User: What surface of this MaoC like domain-containing protein from Actinomycetes does my minibinder cover?

Target: MTTVLRMTFGQDDVDRFGRFSGGDGRIHTDPGYARSTPFGRTLVQGMLLVALVERAVELVESPARADSRLDVTFVAPVGVGDEVAITHTRKGTSARFEATTSAGTVLVAVLHPTEETQWP

Starting binder: PKRITMSIERSGDQPNIRDALAAYARALDEGLSVEEVSRELEEAGVLEEVRAQFAALELTEEEYRALA

Structure prediction before any mutation:
């Protein structure tokens, strides 16, 4: 298990991704609104966390595989200001990525190749 | 608490959401503007399709509450 990346998303990062992806609902882009929610602050888009996973994939799966499936499980919300660490573990022909904050696991992603791997 | 699972395919035939996410992450690291990435997707004729894929996969506020 190896830590591949660490990143803290600020409000500017979340706002920029919202403009790029269209994921710009008030829970992500309106701090005043977010203070009224149980979260108390704006949330990082799930797809922005997946973007971070894709970066981690490129760092450890070289060359990047064009034919693959990424199975993503969202476990907990991530707030603006949380530091996210991505760890990597090889599982046979698959690669497992885990995103964690100080509160624990927030996302698990498993990358499956589309090529069949021969076994002894 | 509820967990939410999705599967996202990547194919070498044409750009899709996984390619767009990878391009987004590289643009930030390399100092390229995110607006330039959007423009490149639009010039390739795929921006609306990619945004529709984002809309289909992005969690709703109700889903975020279910994770907590």
């Amino acid at each position: 298990m190896t830590t591949v990346l660490r990143m803290t998303f600020g409000q500017d990062d979340v706002d920029r991704f919202g403009r790029f992806s269209g994921g710009d609902g008030r829970i992500h882009t309106d701090p005043g609104y977010a203070r009224s929610t149980p979260f108390g602050r704006t949330l990082v888009q799930g797809m922005l966390l997946v973007a971070l996973v894709e970066r981690a994939v490129e760092l450890v799966e070289s060359p990047a595989r064009a034919d693959s499936r990424l199975d993503v499980t969202f476990v907990a919300p991530v707030g603006v200001g949380d530091e996210v660490a991505i760890t990597h573990t090889r599982k046979g022909t698959s690669a497992r990525f885990e995103a964690t904050t100080s509160a624990g696991t927030v996302l698990v992603a498993v990358l499956h190749p589309t090529e069949e791997t021969q076994w002894p | 608490p509820k967990r939410i699972t999705m599967s996202i395919e990547r194919s070498g035939d044409q750009p899709n959401i996984r390619d767009a996410l990878a391009a987004y992450a590289r643009a930030l690291d390399e100092g390229l503007s995110v607006e330039e990435v959007s423009r490149e997707l639009e010039e390739a004729g795929v921006l609306e399709e990619v945004r529709a894929q984002f809309a289909a996969l992005e969690l709703t506020e109700e889903e975020y509450r279910a994770l907590a």

Reply: It covers an exposed strand, target residues S68 to F74, and the neighbouring helices and loops. The binder pairs its own strand with that edge, while its helices cover the target's hydrophobic F17, F20 and M47 and charged E54, R55 and E58. All structures and binding changes here are computed predictions, not measurements.

User: Does L21K make the binder stick better?

Reply: No, predicted binding is far worse. In the binder's first helix, L21 nestles against target F17, V50 and A51. Lysine leaves that patch for target E54, which trades its salt bridge with binder R18 for one with binder R10. The patch probably needs a nonpolar partner.

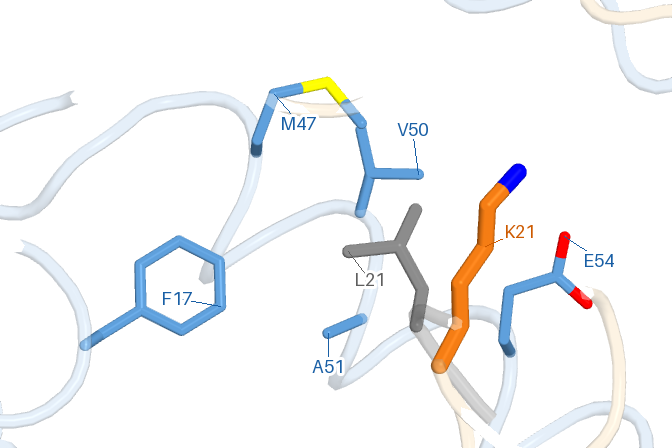
L21K near target F17, V50, A51 and E54, with the old side chain gray, the new one orange and target residues blue. Dashes in these pictures mark polar contacts in a single prediction; the text counts only contacts that most of the models share.

User: Does L67P weaken or strengthen binding?

Reply: Neither; the prediction is steady. L67, in the binder's fourth helix, lies against target F74 through P77, whereas proline makes no lasting contact. Those leucine contacts appear dispensable, but the starting design remains the incumbent.

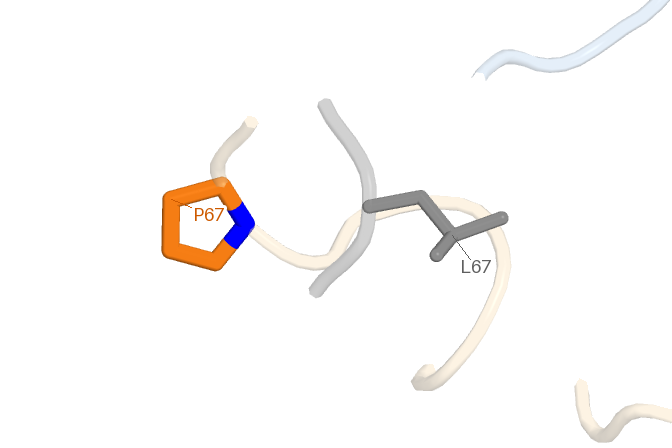
L67P, with the old binder overlaid on the new pose and no target residue near enough to draw.

User: Does L21P give better affinity than the incumbent has?

Reply: No, predicted affinity is far poorer. Proline touches target A51 and E54 but gives up F17 and V50, as lysine does. That shared loss is a likely cause, and proline may also distort the helix.

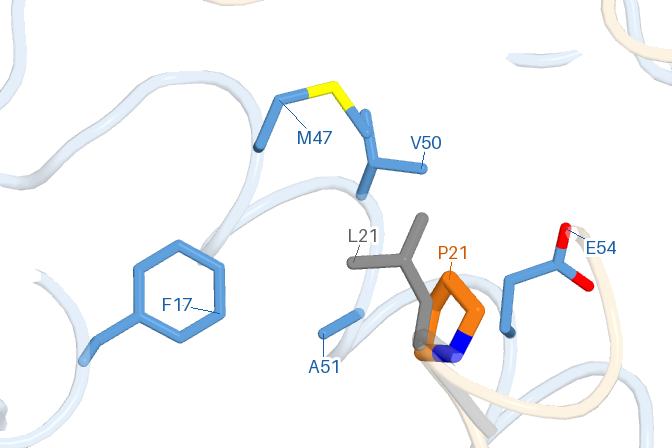
L21P beside target F17, V50, A51 and E54.

User: Does R51M improve the binder's grip?

Reply: No, modelled binding stays roughly where it is. From the binder's third helix, arginine hydrogen-bonds to the backbone of target R19 and F20. Methionine rests against target S21 instead, suggesting those bonds are replaceable.

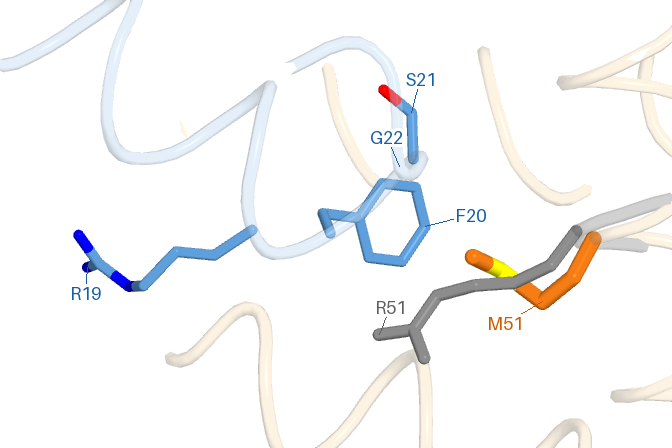
R51M with target R19, F20, S21 and G22.

User: Is binding weaker or stronger with E35D?

Reply: Stronger, by prediction, so this design becomes the incumbent. In the binder's second helix, glutamate only grazes target R19, and the shorter aspartate has no stable contact. Elsewhere, binder A25 and L28 gain target A51 and M7 respectively, binder V34 loses target F20, and binder R26 nears the like-charged target R55. The benefit may be indirect, since the edited residue's contacts don't explain it.

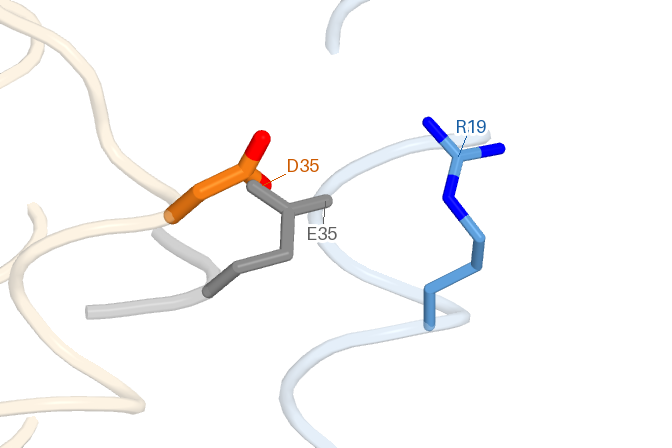
E35D beside target R19.

User: With E35D carried forward, does A68L raise affinity?

Reply: No, predicted affinity is about equal. The binder's terminal alanine just brushes target F39 and P77. Leucine settles against both and target P38, to no evident benefit.

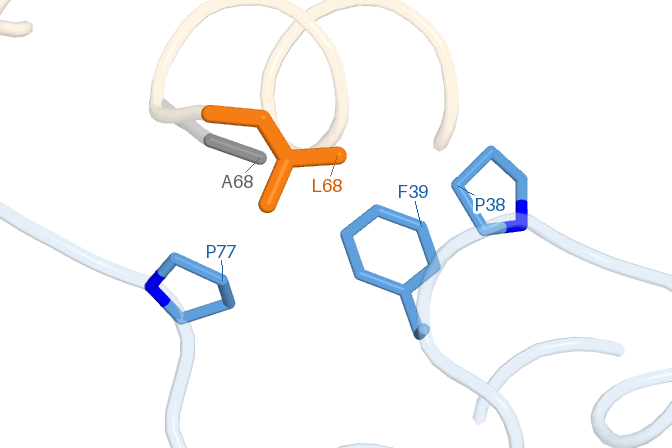
A68L near target P38, F39 and P77.

User: Does T5S help the binder stick?

Reply: No, computed binding hardly moves. On the binder's strand, serine keeps threonine's hydrogen bond to target T73, so the methyl group seems unimportant.

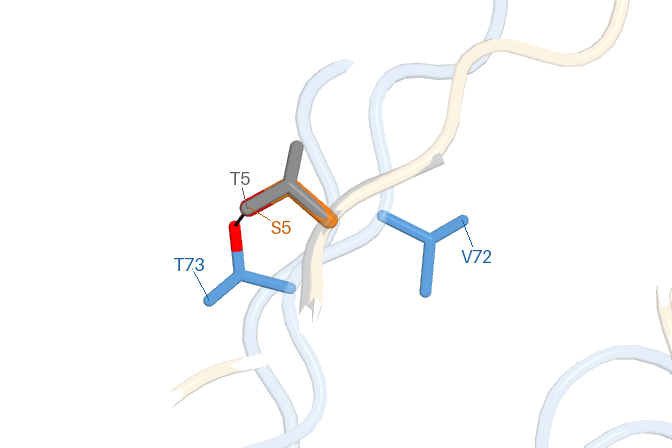
T5S alongside target V72 and T73.

User: Does T5I weaken or strengthen binding?

Reply: Neither, in the prediction. Isoleucine replaces the hydrogen bond to target T73 with nonpolar contact. Both edits here are probably tolerated because the strands pair through their backbones.

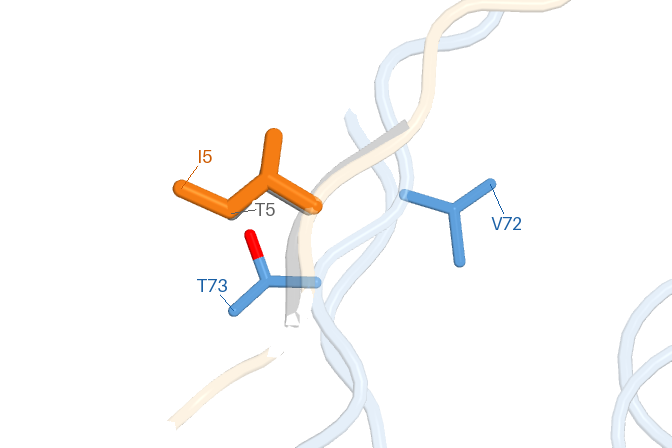
T5I alongside target V72 and T73.

User: Does V37L beat the incumbent's affinity?

Reply: No, predicted affinity is poorer. Both side chains meet target F20 from the second helix. With leucine, binder V34 regains target F20, but binder L28 loses target M7 and F9, and binder E30 loses its salt bridge to target R55. The extra bulk may shift the neighbouring helix.

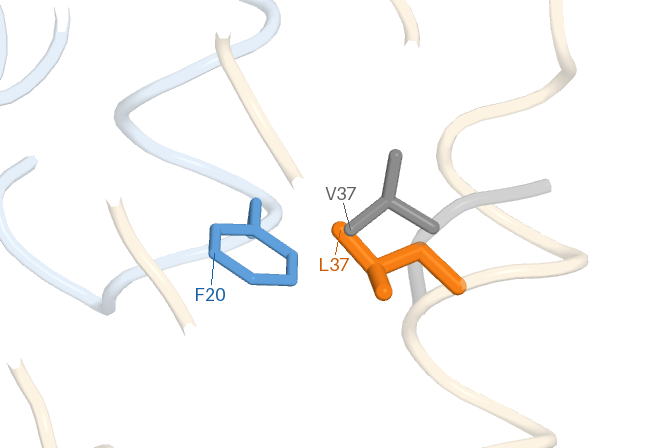
V37L beside target F20.

User: Does L28I make the binder hold on better?

Reply: No, expected binding is much the same. L28, in the binder's first helix, touches target M7 and F9. Isoleucine keeps only M7, suggesting that the F9 contact adds little.

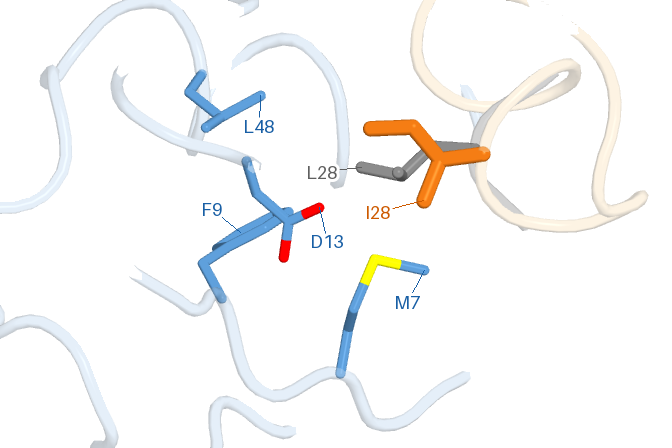
L28I among target M7, F9, D13 and L48.

User: Which way does R3N move binding?

Reply: Neither way; the prediction holds steady. Just before the binder's strand, asparagine lies against target T73 and V75 as arginine does, so length and charge seem optional.

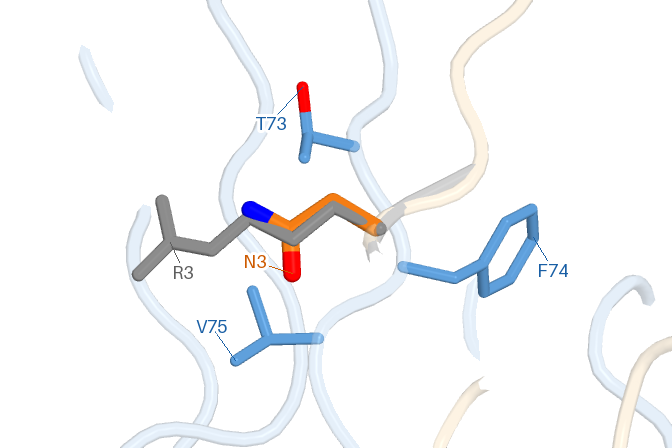
R3N near target T73, F74 and V75.

User: Does L28K give better affinity?

Reply: No, modelled affinity is about equal. Lysine keeps target M7, loses target F9 and forms a salt bridge with target D13. The cost of pulling water off the charges may offset their attraction.

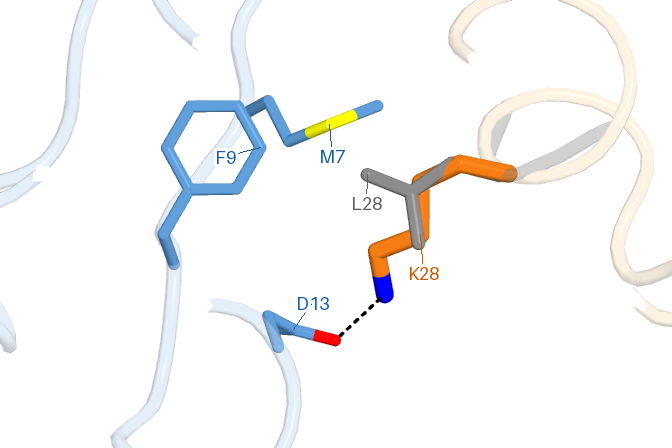
L28K with target M7, F9 and D13.

User: Does the binder stick better with Y64L?

Reply: No, predicted binding is roughly unchanged. From the fourth helix, tyrosine contacts target H28, F39 and L43 and hydrogen-bonds to the backbone of target G46. Leucine retains only L43, so the ring apparently matters less than its contacts suggest.

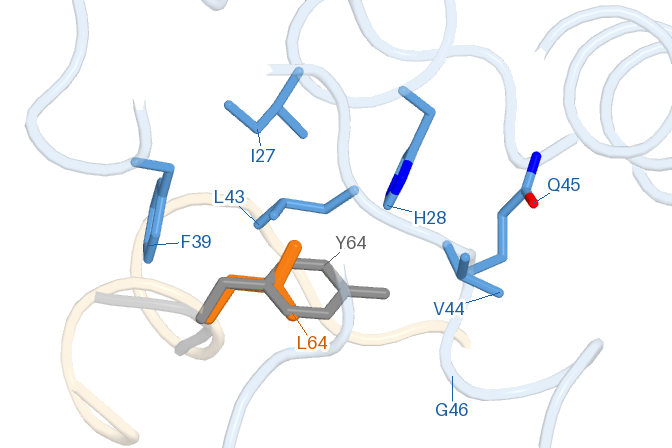
Y64L among target H28, F39, L43 and G46.

User: Does E9K weaken or strengthen binding?

Reply: Neither; computed binding is steady. This strand position lies against target R69 with either charge, which suggests the contact depends little on electrostatics.

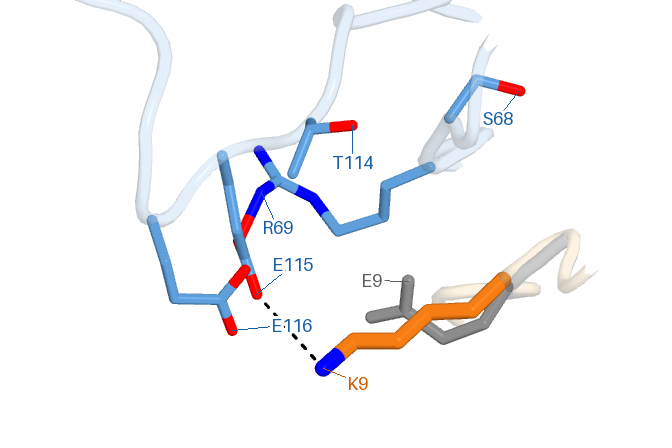
E9K near target S68 and R69.

User: Does L59Y improve on the incumbent's affinity?

Reply: No, predicted affinity is far poorer. In the loop before the binder's fourth helix, both leucine and tyrosine contact target F74, so the contacts don't explain the drop. Perhaps the larger, rigid ring and its hydroxyl fit the space poorly.

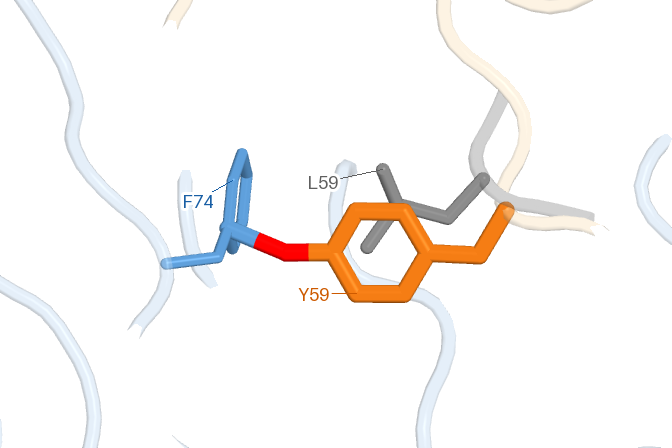
L59Y beside target F74.

User: Does Y64Q tighten the binder's hold?

Reply: No, modelled binding stays about level. Like leucine, glutamine keeps target L43 while losing target H28, F39 and the G46 hydrogen bond. This position seems to accept polar and nonpolar side chains alike.

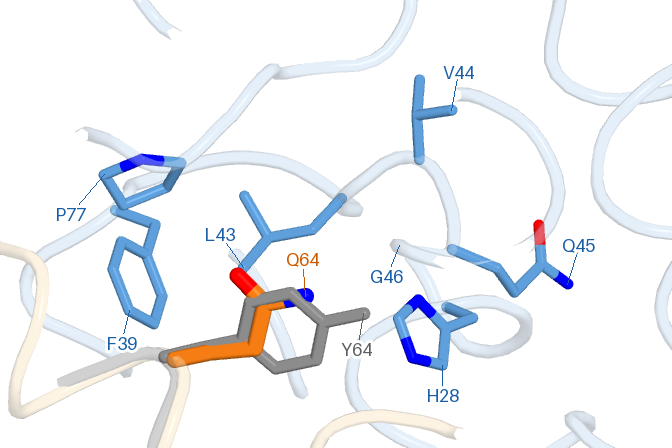
Y64Q among target H28, F39, L43 and G46.

User: Does R26S weaken or strengthen binding?

Reply: It weakens predicted binding. In the binder's first helix, R26 forms a salt bridge with target E58, though it sits near the positive target R55. Serine removes that repulsion but offers E58 only a hydrogen bond, so the charge pair probably outweighs the repulsion.

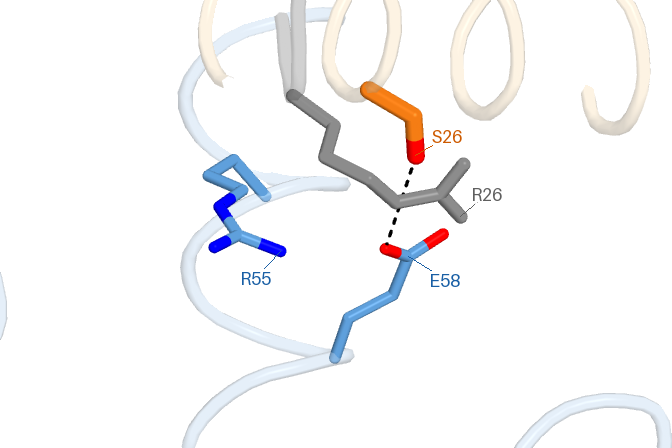
R26S with target R55 and E58.

User: Does Y24W bring better affinity?

Reply: No, expected affinity is about equal. Tryptophan keeps this first-helix position against target F17, F20 and L48 and adds target R16, but loses the hydrogen bond to the F17 backbone. Aromatic coverage may be what counts.

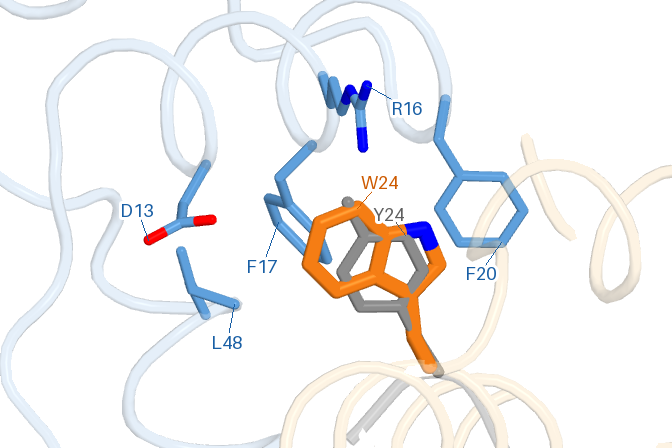
Y24W among target R16, F17, F20 and L48.

User: Does F54A make the binder stick better?

Reply: Yes, it improves predicted binding and becomes the incumbent. In the third helix, phenylalanine touches target F17, F20, S21 and M47, while alanine keeps only S21. However, binder A55 gains a backbone-to-backbone hydrogen bond with target S21 and contact with target G22, and binder R51 also meets S21. Removing the ring plausibly lets the helix settle closer.

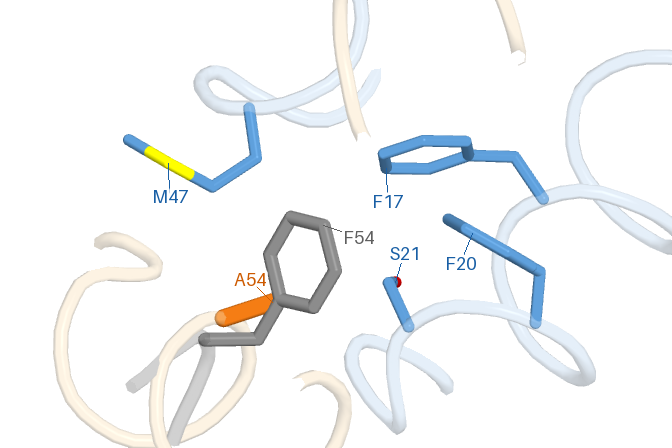
F54A with target F17, F20, S21 and M47.

User: Which design is best overall?

Reply: The E35D/F54A design, which has a confidently modelled interface and is predicted to bind far better than the start.

Final binder: PKRITMSIERSGDQPNIRDALAAYARALDEGLSVDEVSRELEEAGVLEEVRAQAAALELTEEEYRALA

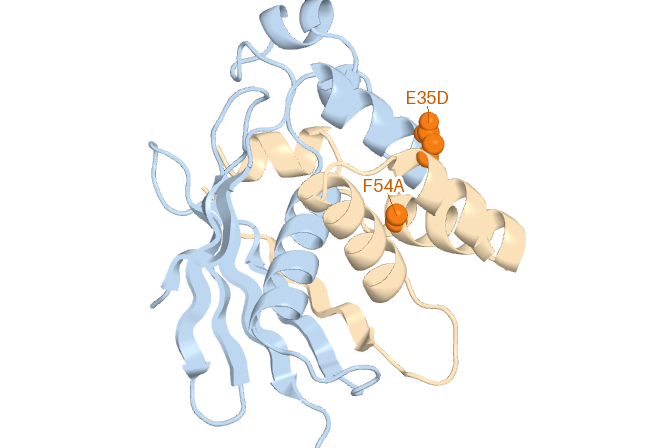
The final complex, with the target pale blue, the binder pale orange and the E35D/F54A side chains as orange spheres.

User: What does this target want from a binder?

Reply: The predictions favor backbone pairing along the target's exposed strand, supported by well-sized hydrophobic side chains. On the binder, that means leucine at 21 against target F17, V50 and A51, leucine at 59 against target F74, and valine at 37 against target F20. They also favor arginine at binder position 26 for target E58, a small alanine at 54 near target S21, and aspartate at 35, for unclear reasons.

Either tyrosine or tryptophan serves at binder position 24, and positions 3, 5, 9, 28, 51, 64, 67 and 68 tolerate the edits tried. The predictions argue against lysine or proline at 21, tyrosine at 59, leucine at 37 and serine at 26.